User: The target is the tail fiber protein from Brucesealvirus: MIDLGKVKGEDAVVNSNHNGLLGMVTLNDKTCLQWGYFTITKGNTWERVNINVPYKDDNYNIQVTEYYVDGYKPVYIGNIDKAGFSVSTDGDIDAPGGKQNIYWFCIGVVE

The starting binder is a nanobody: QVQLQESGGGLVQAGGSLRLSCAASGSITDDDYVGWYRQAPGKQREFVAISTPFVISYAGSVKGRFTISRDNAKNTVYLQMNSLEPEDTAVYYCNVQKDFIPYWGQGTQVTVSA

Modelled complex:
């Protein structure tokens, strides 16, 4: 559990919406936690991941983890802007049955 | 498996308006992400407008001038572009993320003359 210090008791969570694999929570200090899921469809190239709520700028933390299918493959992030980021992985995932799913999580500040 | 077809691009004078359409071959629901991106010559593709299951959001440079909308009954996404400026000249791409899988259109050219 993250201790956010002096978050106001009556309205500490300003906005919250989630439905399993995706969601977001915005706190009264404008910290926003959000998460989701994404299917990488091509290897060795960048694919755009749209986040749920834009941050105020491109300075936010991004964590991604591959859902294991076969073989351990890294997932790279890049091309960050306030509304999302890109992901890439190594190798040929266009082979029959080749899809790679990722869980992503972000924390940052909203407007 | 979902195919996207953009239309509505073209040449327009500054101050004018265009409406882009993006027809999807599959169903679009409120749980899907839809968006518009653009790429000017020599620049990286940039976010223009998105409609997520939670919010609608715009790039700062187009806020107040552009409006994203969708008609789920017609499986179509729109971008209404008003008060166009020469800096809006770009290829505009439709993006749909359905069941977490991204799909892209091939783009439509928008050219805004001074």
């Amino acid at each position: 559990m993250i201790d956010l210090g002096k978050v106001k008791g009556e309205d500490a969570v300003v906005n919250s919406n989630h439905n399993g694999l995706l969601g977001m929570v915005t706190l009264n200090d404008k910290t926003c936690l959000q998460w989701g899921y994404f299917t990488i469809t091509k290897g060795n190239t960048w694919e755009r991941v749209n986040i749920n709520v834009p941050y105020k700028d491109d300075n936010y933390n991004i964590q991604v983890t591959e859902y294991y299918v076969d073989g351990y493959k890294p997932v790279y992030i890049g091309n960050i802007d306030k509304a999302g980021f890109s992901v890439s992985t190594d190798g040929d995932i266009d082979a029959p049955g080749g899809k790679q799913n990722i869980y992503w999580f972000c924390i940052g500040v909203v407007e | 498996q979902v195919q996207l077809q953009e239309s509505g691009g073209g040449l327009v004078q500054a101050g004018g308006s265009l409406r882009l359409s993006c027809a999807a071959s599959g169903s679009i629901t409120d749980d899907d992400y839809v968006g518009w991106y653009r790429q000017a010559p020599g620049k990286q593709r940039e976010f223009v407008a998105i409609s997520t299951p939670f919010v609608i959001s715009y790039a700062g440079s187009v806020k107040g001038r552009f409006t994203i909308s969708r008609d789920n009954a017609k499986n179509t996404v729109y971008l209404q572009m008003n008060s166009l400026e020469p800096e809006d000249t770009a290829v505009y791409y439709c993006n749909v993320q359905k069941d977490f899988i991204p799909y892209w259109g091939q783009g439509t050219q928008v050219t805004v003359s001074a």

How does it sit?

Advisor: All structures and binding effects here are computed rather than measured. Numbering runs sequentially along each chain, without an antibody scheme.

The nanobody lies against a site made mostly of strands. CDR1 residue Y33 and the CDR2 loop gather around target N52, while CDR3 covers target L21, L22 and Y37 through T39. The binder's framework Y37 hydrogen-bonds to target R48 and N50.

User: The first step changes CDR2: F to Y at position 54 and V to E at position 55. F54 touches target N17, L22, M24 and N52, and V55 touches target V53. What's the predicted effect on binding?

Advisor: Negative, strongly so. No reliable pose emerges. Adding polarity beside greasy target residues may be costly, but neither edit can be singled out.

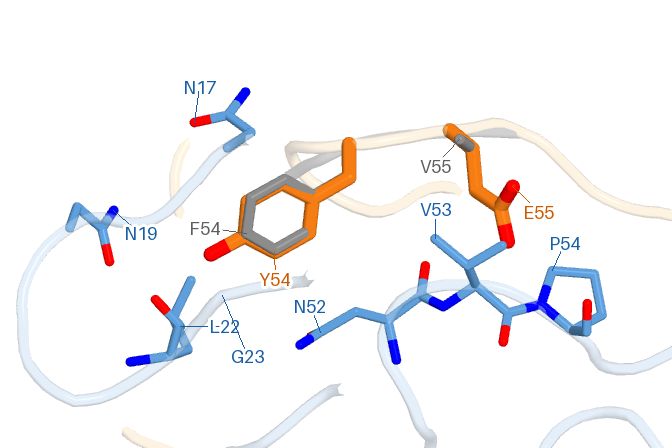
F to Y at position 54 and V to E at position 55, overlaid on the earlier pose near target L22 and V53, with old side chains gray, new ones orange and target residues blue. Dashes in these pictures mark polar contacts in a single prediction; the description keeps to bonds found in a majority of the models.

User: Is F to K at position 54, replacing that same ring, a neutral change?

Advisor: No, it's predicted to be highly detrimental, with no dependable docking. A flexible, charged lysine probably suits target L22 and M24 poorly.

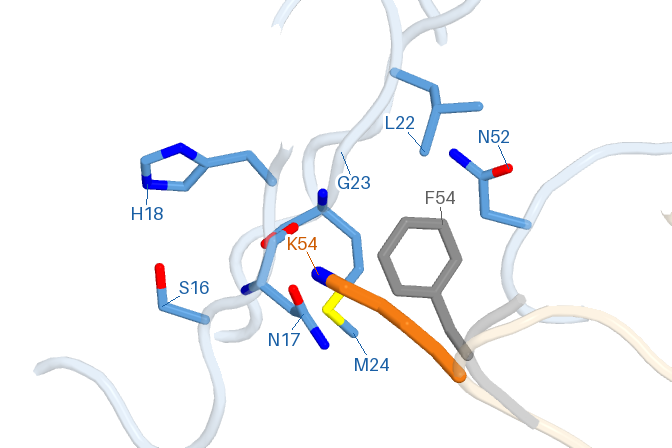
F to K at position 54, overlaid on the earlier pose near target L22 and M24.

User: Binder Y33 rests on target N50 and N52 and hydrogen-bonds to N52. With Y to P at position 33, does the binder become less sticky?

Advisor: Yes, far less sticky in the prediction, and its placement is uncertain. Proline lacks tyrosine's reach and may distort the backbone.

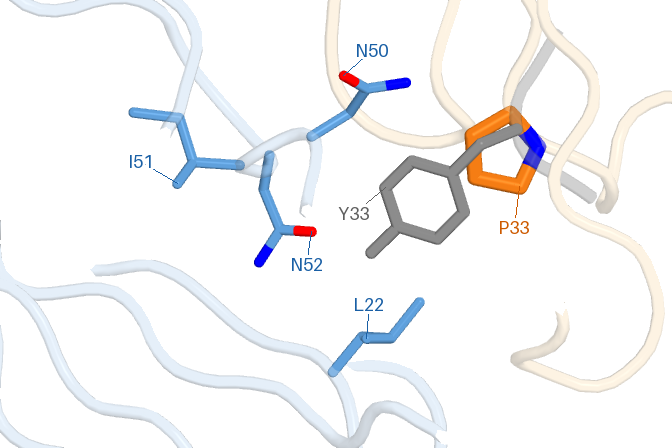
Y to P at position 33, near target N50 and N52.

User: Take Y to N at position 33 with V to S at position 55, the neighbor of target V53. True or false: binding changes very little.

Advisor: False; predicted binding deteriorates, without a trustworthy pose. Both edits shrink the side chain and raise its polarity, so either might cost packing.

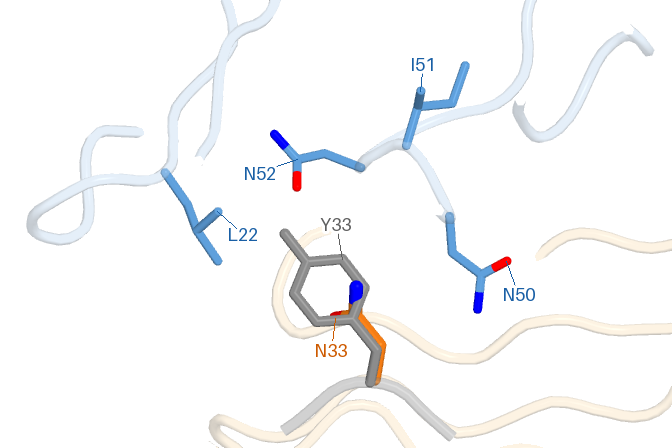
Y to N at position 33, beside target L22, N50 and N52.

User: What happens with D to S at position 30 and S to H at position 57? Binder D30 has no lasting contact, and S57 touches target P54.

Advisor: Predicted binding improves, making this the running best. S30 stays clear of the target, while H57 keeps the contact with target P54. A ring may cover proline better, though removing the charge at 30 could also contribute.

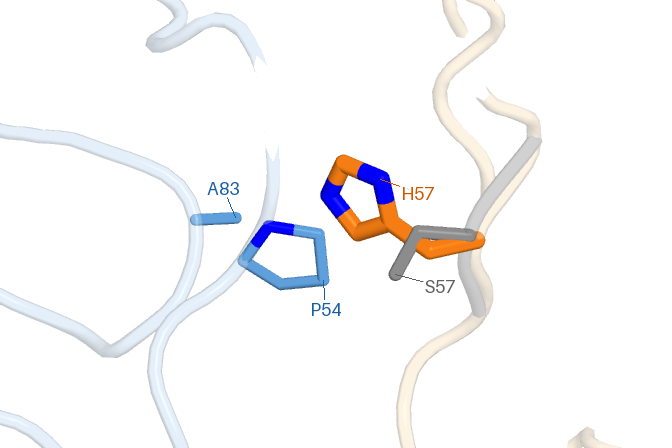
S to H at position 57, near target P54 and A83.

User: Binder Y33 now touches target L22 as well as N50 and N52. What's the effect of Y to F at position 33?

Advisor: Negative, by a large predicted margin. F33 still meets target L22 and N50 but loses N52, hydrogen bond included. The missing hydroxyl plausibly matters in this setting.

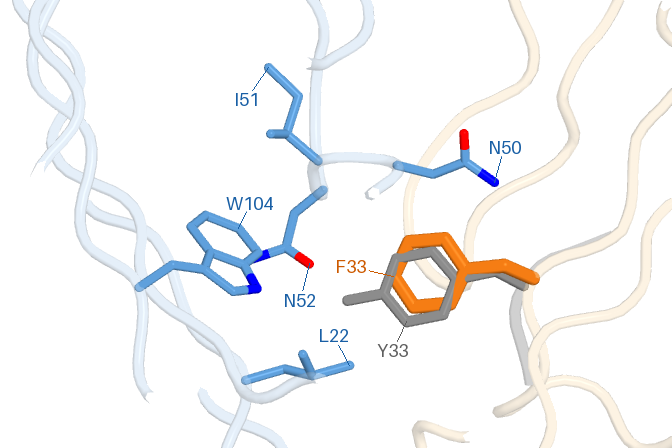
Y to F at position 33, near target L22, N50 and N52.

User: Binder I50 touches target N50, and P102 touches target F38 and T41. Is I to F at position 50 with P to Y at position 102 neutral?

Advisor: No, it's computed to be very detrimental, leaving no credible pose. Either larger ring might crowd the interface.

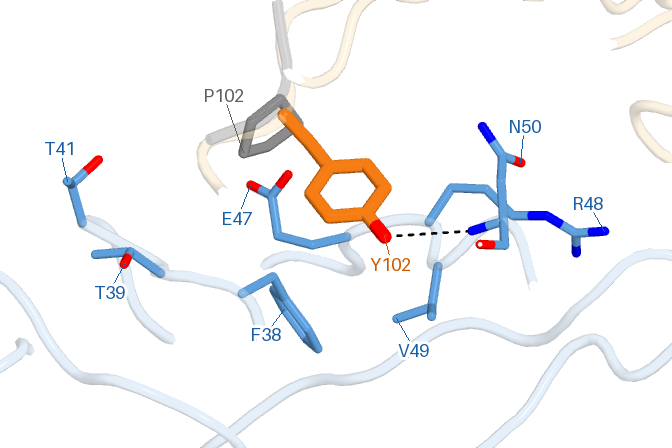
P to Y at position 102, near target F38 and T41.

User: On this running best, F54 touches target N17, L22 and N52. Does F to K at position 54 make it less sticky?

Advisor: Yes, much less, the prediction says. Docking is again unresolved, reinforcing the idea that this patch dislikes a charged chain.

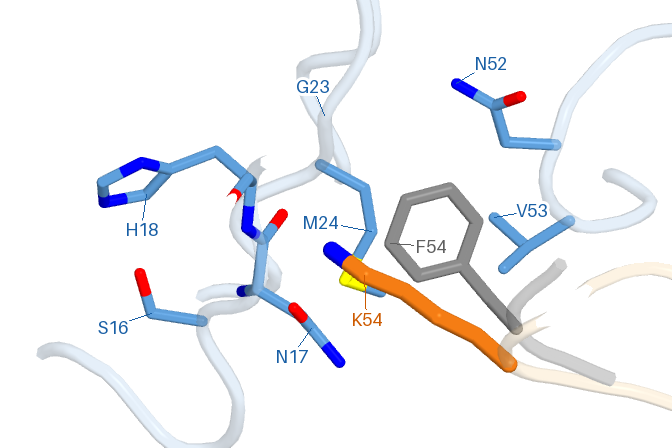
F to K at position 54, overlaid on the earlier pose near target N17, M24 and N52.

User: Binder F100 lies against target L21, L22, Y37 and F38, and pairs backbones with T39. True or false: F to Y at position 100 changes binding very little.

Advisor: True, as modelled, so the running best stands. Y100 gains a hydrogen bond to the target's L21 backbone but loses F38, which may even out.

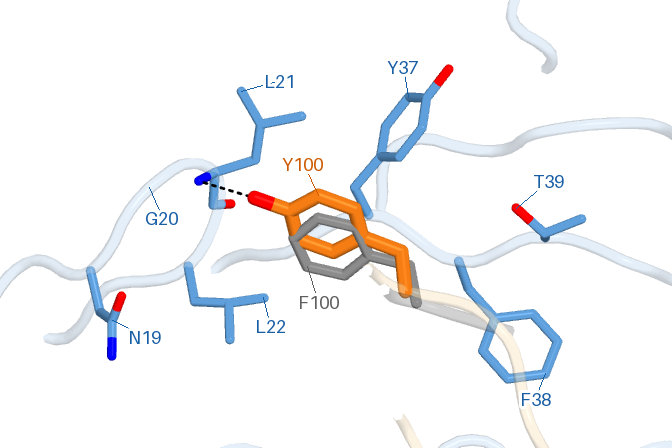
F to Y at position 100, near target L21, L22 and F38.

User: What happens with Q to L at position 97 and F to N at position 100? Both old residues touch target F38.

Advisor: Predicted binding gets much weaker, with no convincing pose. Losing the ring at 100 is a plausible cause, but the edit at 97 may share the blame.

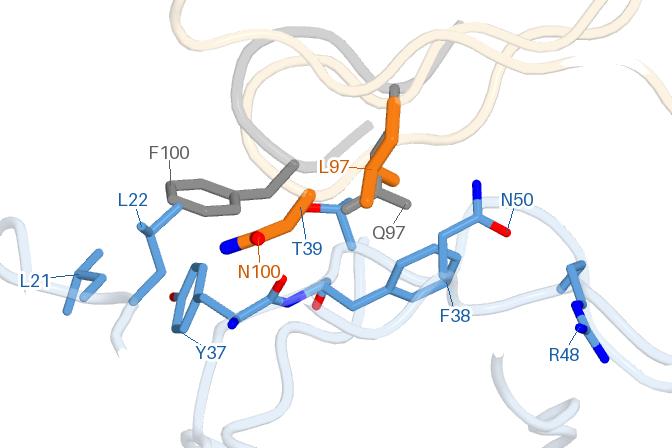
Q to L at position 97 and F to N at position 100, overlaid on the earlier pose near target L21 and F38.

User: What's the effect of combining Y to F at position 33 with F to Y at position 100? The old residues hydrogen-bond to target N52 and T39, respectively.

Advisor: Positive in the prediction, and this becomes the running best. F33 gives up target N52, Y100 bonds to the target's L21 backbone, and binder F54 picks up target N19. Neither edit helps alone, and the contacts don't clearly explain why the pair does.

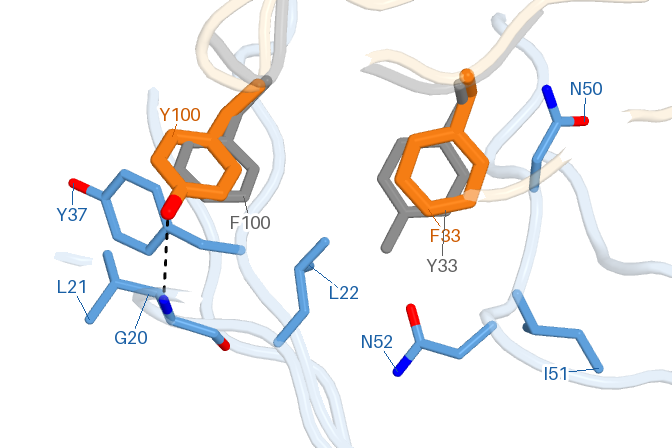
Y to F at position 33 and F to Y at position 100, near target L21, L22 and N52.

User: Binder H57 touches target P54 and K82, and Y100 bonds to target L21. Is H to A at position 57 with Y to F at position 100 neutral?

Advisor: No, it's predicted to be sharply detrimental. A57 retains only target P54. F100 regains target F38 but loses the L21 bond, and binder F54 leaves target N19. This restores the unfavorable pairing of F33 with F100, though alanine may hurt too.

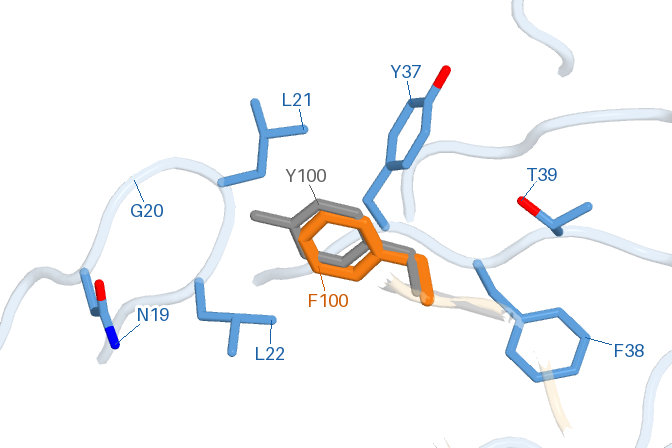
Y to F at position 100, near target L21 and F38.

User: With I to G at position 50, removing a side chain that touches target N50, is the binder less sticky?

Advisor: No, it's predicted to become far stickier and is the new running best. G50 makes no lasting contact and binder F33 leaves target L22, but binder D31 and P53 reach target N19, and P53 also meets L22. Removing bulk may let the loops settle closer.

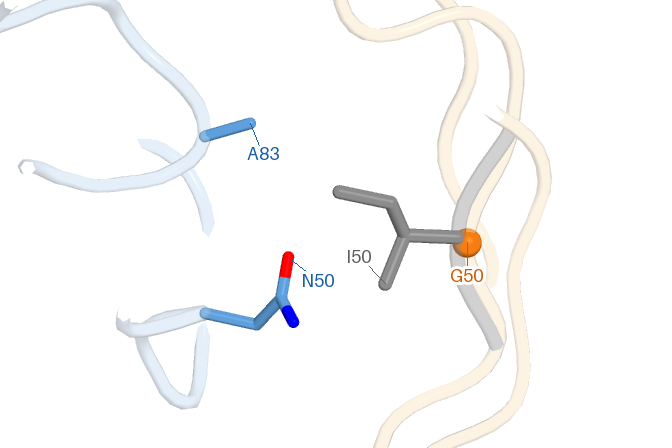
I to G at position 50, near target N50 and A83.

User: Binder F54 now spans target N17, H18, N19, L22, M24 and N52. True or false: F to S at position 54 changes little.

Advisor: False; computed binding deteriorates badly, and no firm pose remains. Serine is probably too small and polar to cover that patch.

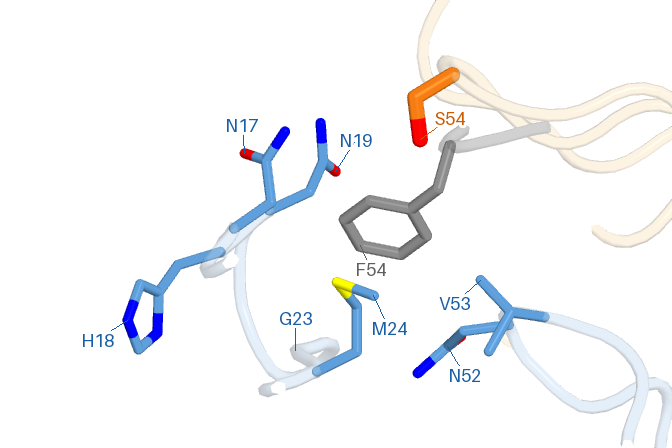
F to S at position 54, overlaid on the earlier pose near target N17, H18 and M24.

User: What happens with P to N at position 53 and P to L at position 102? Binder P53 touches target N19 and L22; P102 touches target F38 and T41.

Advisor: Predicted binding gets far weaker, and the placement is unreliable. Either proline may hold its loop in shape.

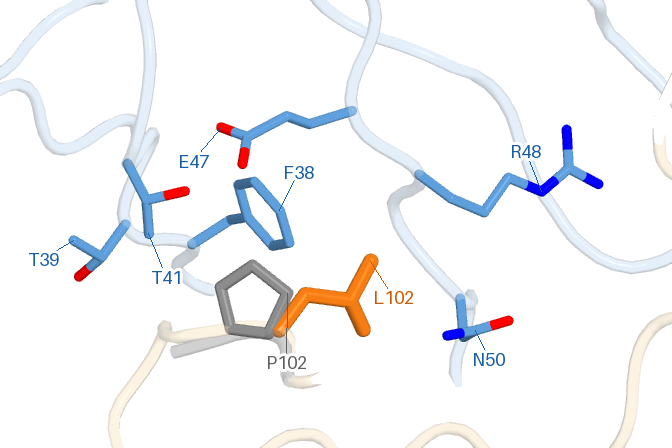
P to L at position 102, overlaid on the earlier pose near target F38 and T41.

User: Binder F33 rests on target N50, and N95 hydrogen-bonds to it. What's the effect of F to Q at position 33 with N to S at position 95?

Advisor: Negative, with a large predicted loss. Both new residues merely graze the target, and binder Q97 loses its bond to the target's N50 backbone. Binder P53 and H57 also slip off target L22 and A83, respectively. Together, the edits seem to loosen the fit around target N50.

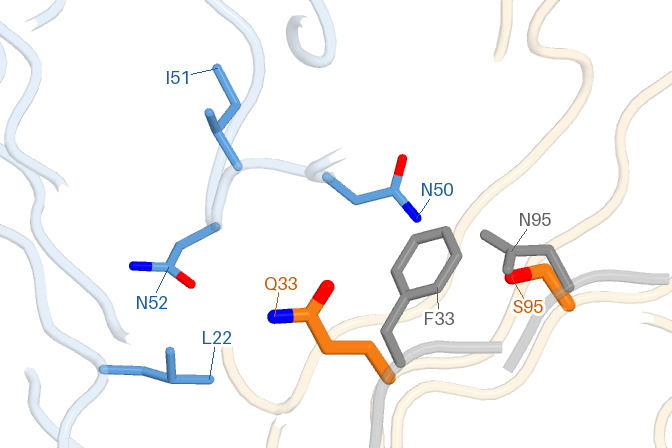
F to Q at position 33 and N to S at position 95, near target N50 and N52.

User: Which design is best overall?

Advisor: The one carrying S30, F33, G50, H57 and Y100, predicted to bind far better than the start, with a confidently modelled interface: QVQLQESGGGLVQAGGSLRLSCAASGSITSDDFVGWYRQAPGKQREFVAGSTPFVIHYAGSVKGRFTISRDNAKNTVYLQMNSLEPEDTAVYYCNVQKDYIPYWGQGTQVTVSA

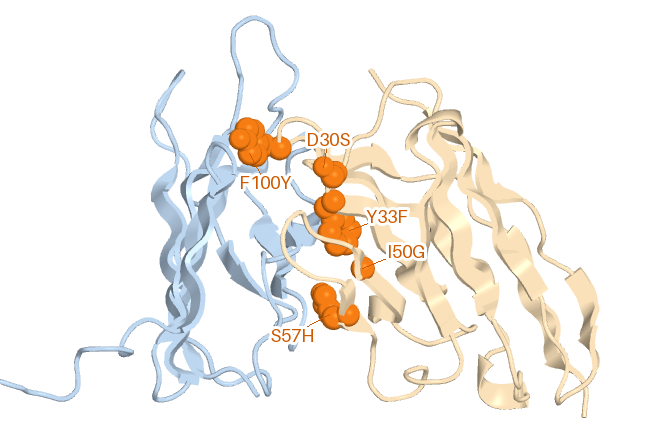
The final complex, target pale blue and binder pale orange, with side chains that differ from the start as orange spheres.

User: What does this target want from a binder?

Advisor: The predictions favor aromatic rings at binder positions 33, 54 and 100. Phenylalanine at 54 covers target L22, M24 and their polar neighbors. Tyrosine at 100 bonds to the target's L21 backbone, and phenylalanine at 33 pays off only alongside it.

They also favor glycine at binder position 50, apparently to make room, and histidine at 57 against target P54, though that edit is never isolated. The best model keeps hydrogen bonds from binder Y37, N95 and Q97 to target N50, and from binder D31 and T52 to target N19 and N52, respectively.

They disfavor charged or small polar residues at binder position 54, losing the ring at 33, and bulk at 50. Replacing binder P53, V55 or P102 also looks risky, although that evidence comes only from paired edits.